# Side-chain substitutions in a minibinder against a COQ10 START domain protein

The target is Coenzyme Q-binding protein COQ10 START domain-containing protein.

Target sequence: MPCFIRVEGLLSDRDADEVFDRVSDFERYAHHTDAVREVTVTADDAGTVDSAWAVNFRGGVLHWTERDVVDRVARNITFEQLTGDFARFVGTWDVREVGDDVVVLFSCEFDMGIPSLEPIINPVAMRALIDSIALILRGLLGEDIELTSSHRDAAVVGS

Starting minibinder sequence: GKILIVLTSFQFDKENMIATFDFEVEKDGLKFIVRLIFDQKKPNILKYFAYSEDGYLMAEGFLPLKGELTPEKLVKDMNKVFEEVKKYKKENS

In silico complex, binder last:
């Protein structure tokens, strides 16, 4: 059963093109947050970008490769995993103007691929990914970014 | 008493299809650590190890798994592990 997460950030007095440039500069991520151990762009063909990622995830490291389609005019990135530790990982980055503010939206669908463990894994995985995206956004765009998040389809582990 | 179960570590070895969970468990004033291991090659059992906070092995064994590891199943299993930990402490006090 897939998990869905969404992280939205609000920035005041920023330029949407500058924000999009920061979000799309994937190799910069490891310089701005300990959440990302390593990122390498392996191909870039007219806005279709292949990259390899190593990201801290609880007590381990997730590795994957992905393909991003970067649309600078729409300020939108769509991505999907090509190979890696997820069974499925697809999503989007979107940057838009709302009045004098800029909104950054990350959303994704993912599946870890262990059906019998989903009720325990899914809530943890969604929280971990949301936390990682929040760290990334604060590192790239500033600690004063206002963040909200949501997720769907996780069993809650009792206390 | 009520049992408190907190997931403190999760690792997934995708190549071998092995998931490892570390839980911190507390019940009746006793706090201990449980490592659960799921191997997709043996999908109907979980291996567990229970450790003191100082890292001493207090109990180990297998827990049957039929279907999903739900929160309700996890609570039931951690209560069973708690009973084994109590036996260890009684025998080694």
């Amino acid at each position: 059963m897939p998990c869905f997460i969404r992280v939205e950030g609000l920035l005041s007095d920023r330029d949407a093109d500058e924000v999009f440039d920061r979000v799309s500069d994937f190799e910069r991520y490891a310089h701005h947050t300990d959440a990302v151990r390593e990122v390498t762009v392996t191909a870039d063909d007219a806005g279709t970008v292949d990259s390899a990622w190593a990201v801290n995830f609880r007590g381990g490291v997730l590795h994957w490769t992905e393909r991003d389609v970067v649309d600078r005019v729409a300020r939108n990135i769509t991505f999907e995993q090509l190979t890696g530790d997820f069974a499925r990982f697809v999503g989007t980055w979107d940057v838009r103007e709302v009045g004098d503010d800029v909104v950054v939206l990350f959303s994704c669908e993912f599946d870890m691929g262990i059906p019998s463990l989903e009720p325990i894994i899914n809530p943890v995985a969604m929280r971990a990914l949301i936390d990682s995206i929040a760290l990334i956004l604060r590192g790239l765009l500033g600690e004063d970014i206002e963040l909200t998040s949501s997720h769907r389809d996780a069993a809650v582990v009792g206390s | 008493g009520k049992i408190l179960i907190v997931l403190t570590s999760f690792q997934f070895d995708k190549e071998n299809m092995i998931a490892t969970f570390d839980f911190e468990v507390e019940k009746d004033g006793l706090k201990f650590i449980v490592r659960l291991i799921f191997d997709q090659k043996k999908p109907n059992i979980l291996k567990y190890f229970a450790y003191s906070e100082d890292g001493y092995l207090m109990a180990e064994g297998f827990l049957p798994l039929k279907g999903e590891l739900t929160p309700e199943k996890l609570v039931k299993d951690m209560n069973k592990v708690f009973e084994e930990v109590k036996k260890y402490k009684k025998e080694n006090s």

All structures and effects on binding described here are inferred by computation, and none has been measured.

## The binder's sheet and the region around residue 69

The first candidate carries Phe38→Ile in the binder's third strand, and it is predicted to destabilize the complex relative to the starting design. Phe38 rests against target Ile114 and Leu117, whereas the isoleucine variant cannot be placed on the target with confidence. A smaller, branched side chain may cover this hydrophobic patch less well. The starting design remains the template, meaning the best design so far, on which each candidate is built and against which it is judged.

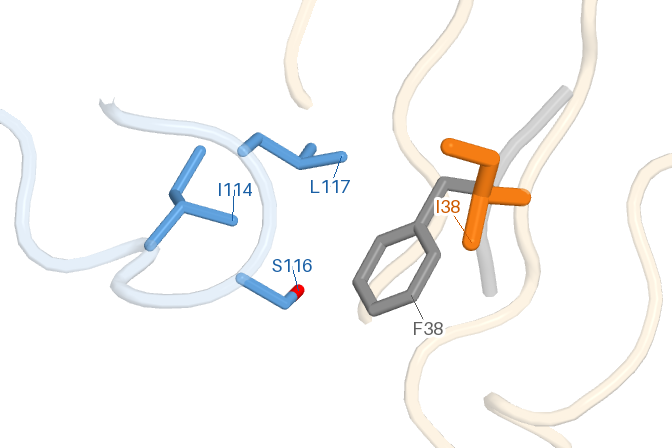
Binder Phe38→Ile is shown with the old side chain in gray, the new one in orange, and target Ile114, Ser116 and Leu117 in blue. Dashes in these pictures mark polar contacts in a single prediction; only those that persist from model to model count as bonds in the text.

Gly67→Leu, in a binder loop, leaves predicted stability about the same. Glycine and leucine alike only graze target Ser116, so the added bulk seems to find little to hold. Binder Thr70 gains a contact with target Pro119, but the substitution is not kept.

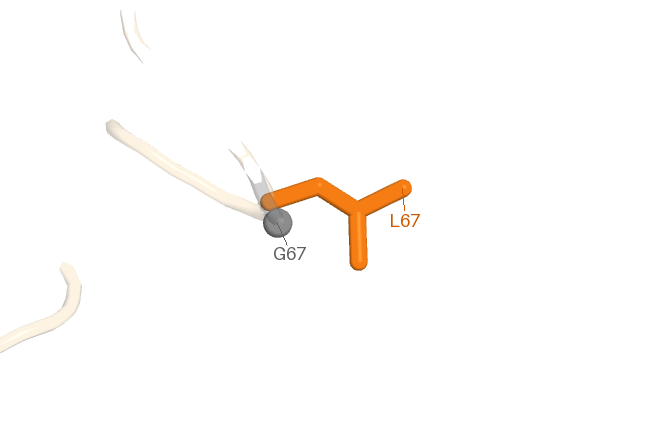
Binder Gly67→Leu is shown with no target residue near enough to draw.

In the second strand, Met17→Thr is also predicted to be neutral. Methionine brushes target Gly113, and threonine has no lasting contact with the target. So marginal a contact is probably cheap to lose, and the template is unchanged.

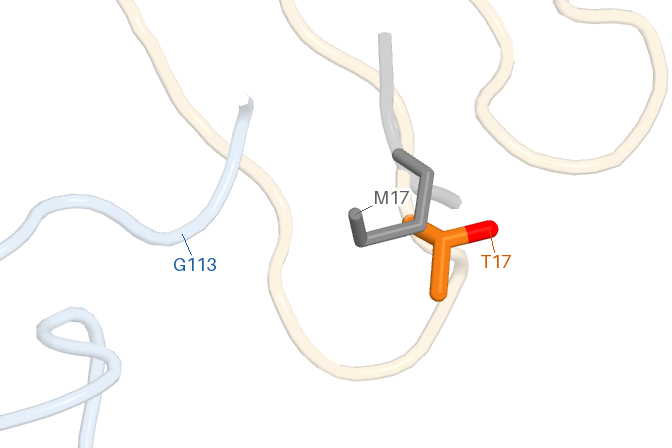
Binder Met17→Thr appears beside target Gly113.

Shortening a side chain in the binder's first helix with Leu74→Val makes no clear difference to the modelled stability. Valine still reaches target Ile120, as leucine does, while binder Thr70 and Pro71 gain contacts with target Pro119. Either aliphatic residue appears adequate, and Leu74 stays.

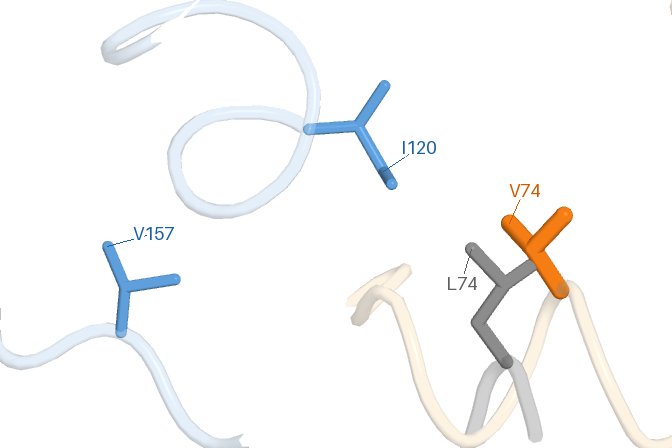
Binder Leu74→Val is drawn with target Ile120 and Val157.

Leu69→Arg, in the loop before that helix, is predicted to destabilize the complex. Leu69 forms a backbone-to-backbone hydrogen bond with target Ser116 and lays its side chain against Leu117 and Ile120. The arginine variant yields no reliable bound arrangement, but a charged group plausibly suits these nonpolar neighbours poorly. The template keeps leucine.

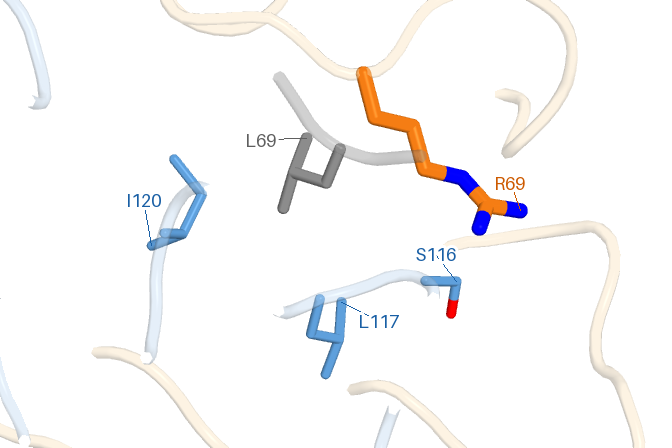
Binder Leu69→Arg is overlaid on the template's pose, near target Ser116, Leu117 and Ile120.

A less stable complex is also predicted for Phe21→Asp, in the second strand, and the candidate is set aside. The phenylalanine ring lies against a hydrophobic face of the target helix, made of Leu117, Ile120 and Ile121. With aspartate, the binder's placement becomes uncertain. The likely cost is twofold: the ring's nonpolar surface is gone, and a carboxylate would have to shed water to take its place.

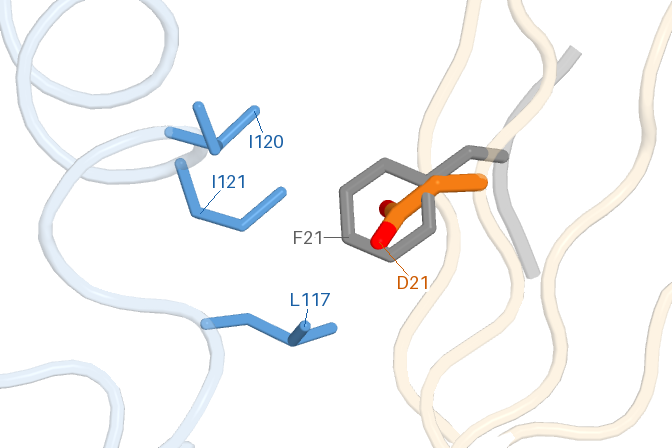
Binder Phe21→Asp is shown with target Leu117, Ile120 and Ile121.

Back in the loop, Leu69→Lys is predicted to destabilize the complex and is not carried forward. Leucine's hydrogen bond to target Ser116 and its packing with Leu117 and Ile120 give way to a model too uncertain to read contacts from. Lysine, like arginine, has a long hydrocarbon stem, but a flexible chain with a charged tip appears to be a poor stand-in for leucine.

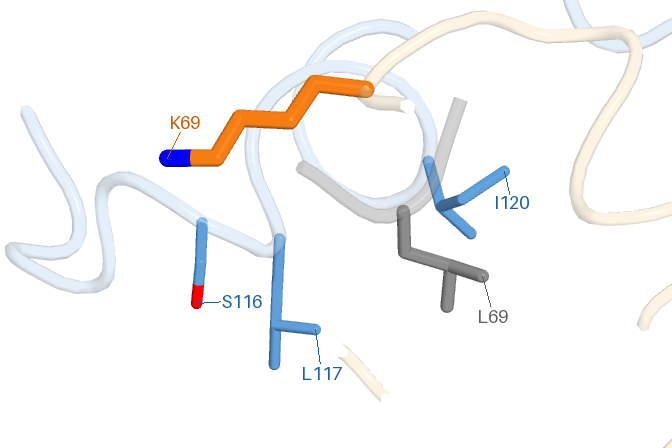
Binder Leu69→Lys is superimposed on the template's pose, with target Ser116, Leu117 and Ile120.

## The first strand and the rim of the interface

Ile5→Ser, in the first strand, has essentially no predicted effect on the complex. Neither residue makes a persistent contact with the target, which probably explains why the switch from nonpolar to polar passes unnoticed. The template retains Ile5.

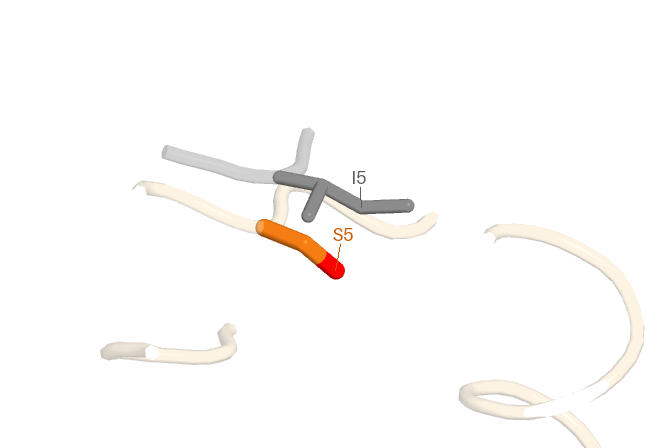
Binder Ile5→Ser is shown without target residues, as none lies close enough.

The charge reversal Glu68→Lys, in the binder loop, is predicted to stabilize the complex. Glutamate touches target Ser116 and Pro119, but it also holds a negative charge close to target Glu118. Lysine keeps that packing, forms a salt bridge with Glu118 and donates a hydrogen bond to the backbone of target Pro115. Binder Phe38 also gains a contact with target Ser116. Turning repulsion into attraction is the likeliest source of the gain, and this candidate becomes the template.

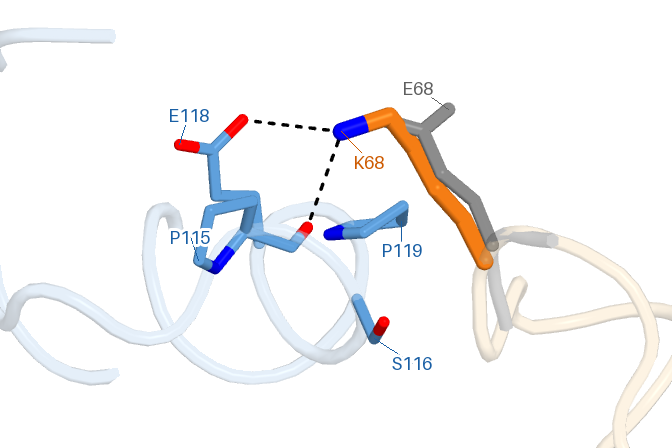
Binder Glu68→Lys is drawn among target Pro115, Ser116, Glu118 and Pro119.

With Gln11→Asp, in the first strand, the complex is predicted to be about as stable as before. Although Gln11 hydrogen-bonds to the backbone of target Gly59 in the starting design, in the present template it only skims Gly60. Aspartate makes no consistent contact, so little seems to be lost or gained. Gln11 stays.

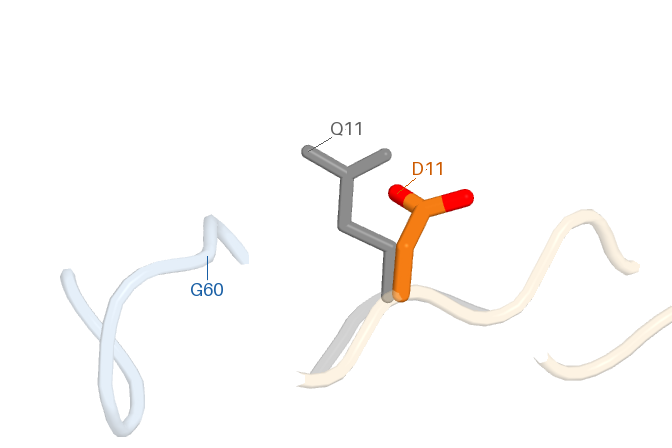
Binder Gln11→Asp appears next to target Gly60.

## Sheet positions 10 and 38

Phe10→Arg is predicted to destabilize the complex severely and is rejected. Phe10, in the first strand, nestles against target Phe57 and Ile121, while its backbone hydrogen-bonds to that of target Arg58. No dependable bound structure emerges for arginine. Its charge would presumably be costly among these hydrophobic side chains, and the nearby Arg58 offers no complementary charge.

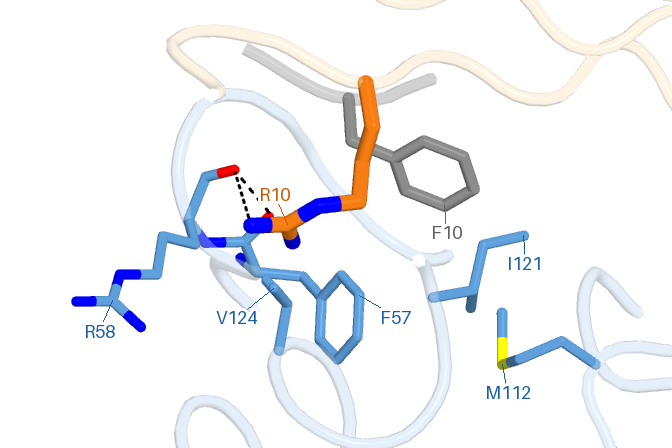
Binder Phe10→Arg is shown with target Phe57, Arg58, Met112, Ile121 and Val124.

In the third strand, Phe38→Asp lowers the predicted stability of the complex. The template's ring contacts target Ile114, Ser116 and Leu117, whereas the aspartate variant has no well-defined position on the target. As at binder position 21, a short, charged side chain seems ill matched to a largely nonpolar surface. Phe38 is retained.

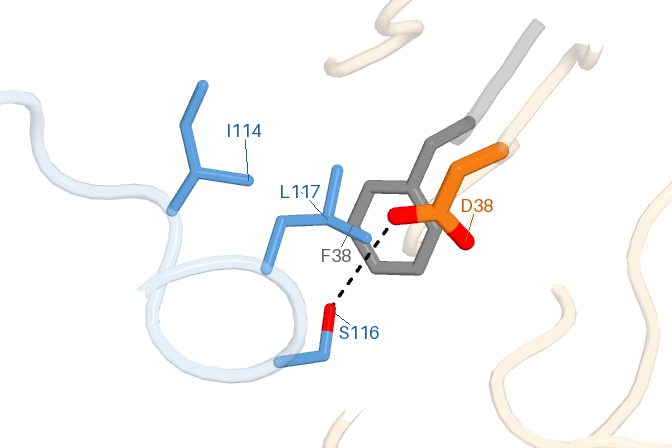
Binder Phe38→Asp is drawn beside target Ile114, Ser116 and Leu117.

Phe38→Ile, now made on the template containing Lys68, is predicted neither to stabilize nor to destabilize the complex. Isoleucine holds on to target Leu117 but gives up Ile114 and Ser116. Binder Gln40 takes up both, leaning on Ile114 and hydrogen-bonding to Ser116, while Lys68 loses its hydrogen bond to target Pro115.

The same substitution is unfavorable in the starting design, which differs only at position 68. Perhaps the better-matched loop lets the interface tolerate a smaller residue at 38. An outcome on one template therefore need not transfer to another. With no advantage to isoleucine, Phe38 stays.

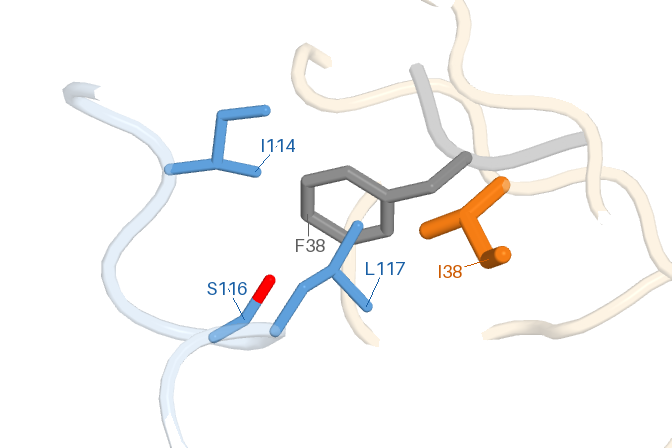
Binder Phe38→Ile is shown alongside target Ile114, Ser116 and Leu117.

The next candidate, Phe10→Ile, is predicted to stabilize the complex. Isoleucine preserves the contact with target Phe57 and the backbone hydrogen bond to Arg58, and it trades packing against Ile121 for packing against Arg58. Nearby, binder Phe12 gains contacts with target Leu62, Met112 and Ile121, although Phe38 loses touch with target Ser116.

Unlike arginine, isoleucine keeps the site nonpolar, and its β-branched shape suits a strand. Its smaller size may also let Phe12 settle more fully against the target, so part of the benefit could come through a neighbour. Ile10 joins Lys68 in the template.

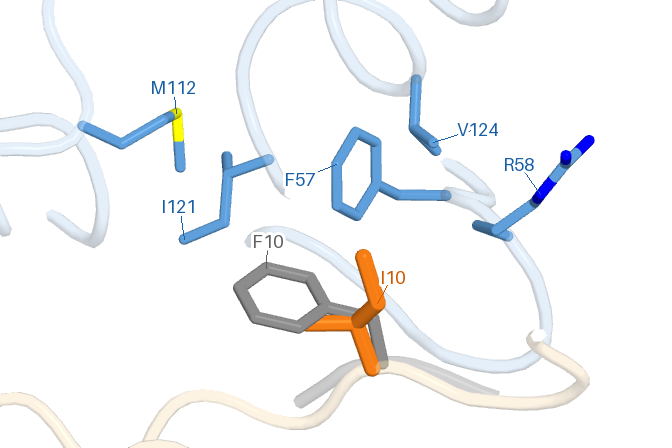
Binder Phe10→Ile is drawn among target Phe57, Arg58, Met112, Ile121 and Val124.

## Around target Leu117

On this template, Leu69→Arg is predicted to destabilize the complex greatly. This time the contacts can be read, and arginine retains leucine's backbone hydrogen bond to target Ser116 and its packing with Leu117 and Ile120. Elsewhere, binder Phe12 parts from target Ile121, binder Pro71 parts from target Ile120, and Lys68 loses its hydrogen bond to target Pro115. In exchange, binder Leu7 gains a backbone hydrogen bond to target Arg58, and binder Gln11 and Leu65 meet target Gly60 and Leu117, respectively.

These mixed changes do not by themselves explain so large a loss. The cost of holding a charge against nonpolar residues is a reasonable inference, and it fits the earlier arginine and lysine candidates too. Leu69 stays.

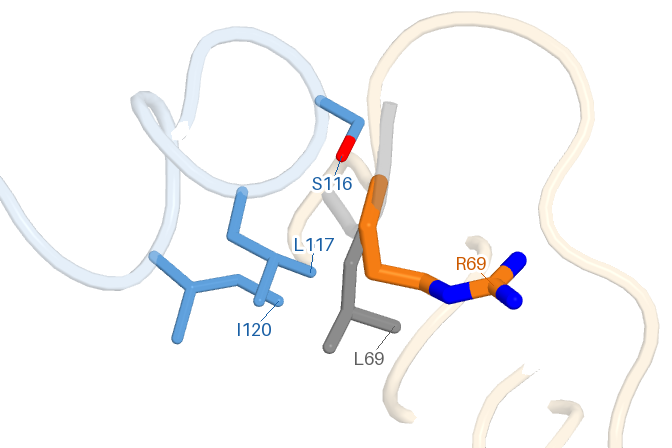
Binder Leu69→Arg appears with target Ser116, Leu117 and Ile120.

A more stable complex is predicted for Ala19→Val, in the second strand. Alanine scarcely reaches target Ile114 and Leu117, whereas valine sits against Leu117. In addition, binder Ile10 picks up target Val124, and binder Phe21 recovers the contact with target Ile120 that it has in the starting design. The extra methyl groups probably fill a small gap beside the target helix. Val19 is carried forward.

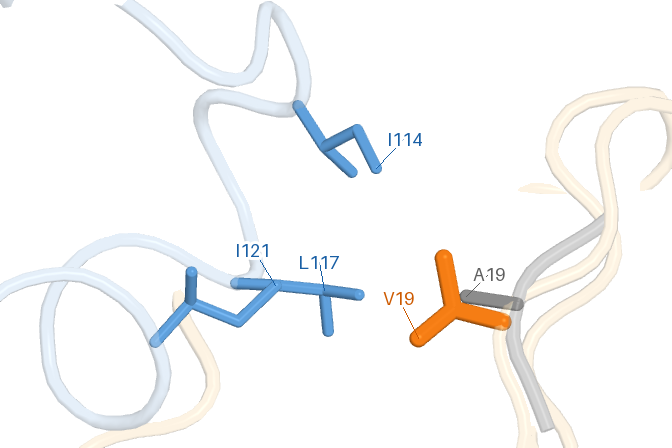
Binder Ala19→Val is shown near target Ile114, Leu117 and Ile121.

## The interface as a whole

The best design of the series combines Phe10→Ile, Ala19→Val and Glu68→Lys. It is predicted to form a far more stable complex than the starting design, and its interface is modelled with confidence.

Final minibinder sequence: GKILIVLTSIQFDKENMIVTFDFEVEKDGLKFIVRLIFDQKKPNILKYFAYSEDGYLMAEGFLPLKGKLTPEKLVKDMNKVFEEVKKYKKENS

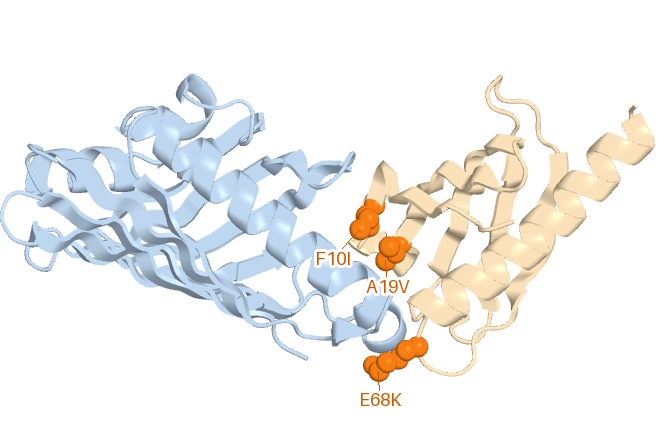
The whole final complex is shown with the target in pale blue, the binder in pale orange, and the substituted side chains Ile10, Val19 and Lys68 as orange spheres.

The predictions favor a binder that covers the target's hydrophobic surface from Ile114 to Val124 with nonpolar side chains. Binder Val19, Phe21, Phe38 and Leu69 converge on target Leu117, with Phe21 and Leu69 also covering Ile120. On the first strand, Ile10 and Phe12 extend the interface to target Phe57 and its surroundings. Fit appears to matter more than bulk, since position 10 does better with isoleucine than with phenylalanine, while position 19 does better with valine than with alanine. Phenylalanine is the safer choice at 38, where isoleucine is tolerated only in the candidate that also has Lys68.

Among polar interactions, the models favor a positive side chain at binder position 68, opposite target Glu118. The best design also has backbone hydrogen bonds joining Ile10 to target Arg58 and Leu69 to target Ser116, and its Lys14 hydrogen-bonds to the backbone of target Gly84 and Phe86. Binder positions 5, 11, 17, 67 and 74 are indifferent to the substitutions tried. What the predictions argue against is a negative charge at 68 and charge within the hydrophobic contact area: arginine at 10, aspartate at 21 or 38, and arginine or lysine at 69.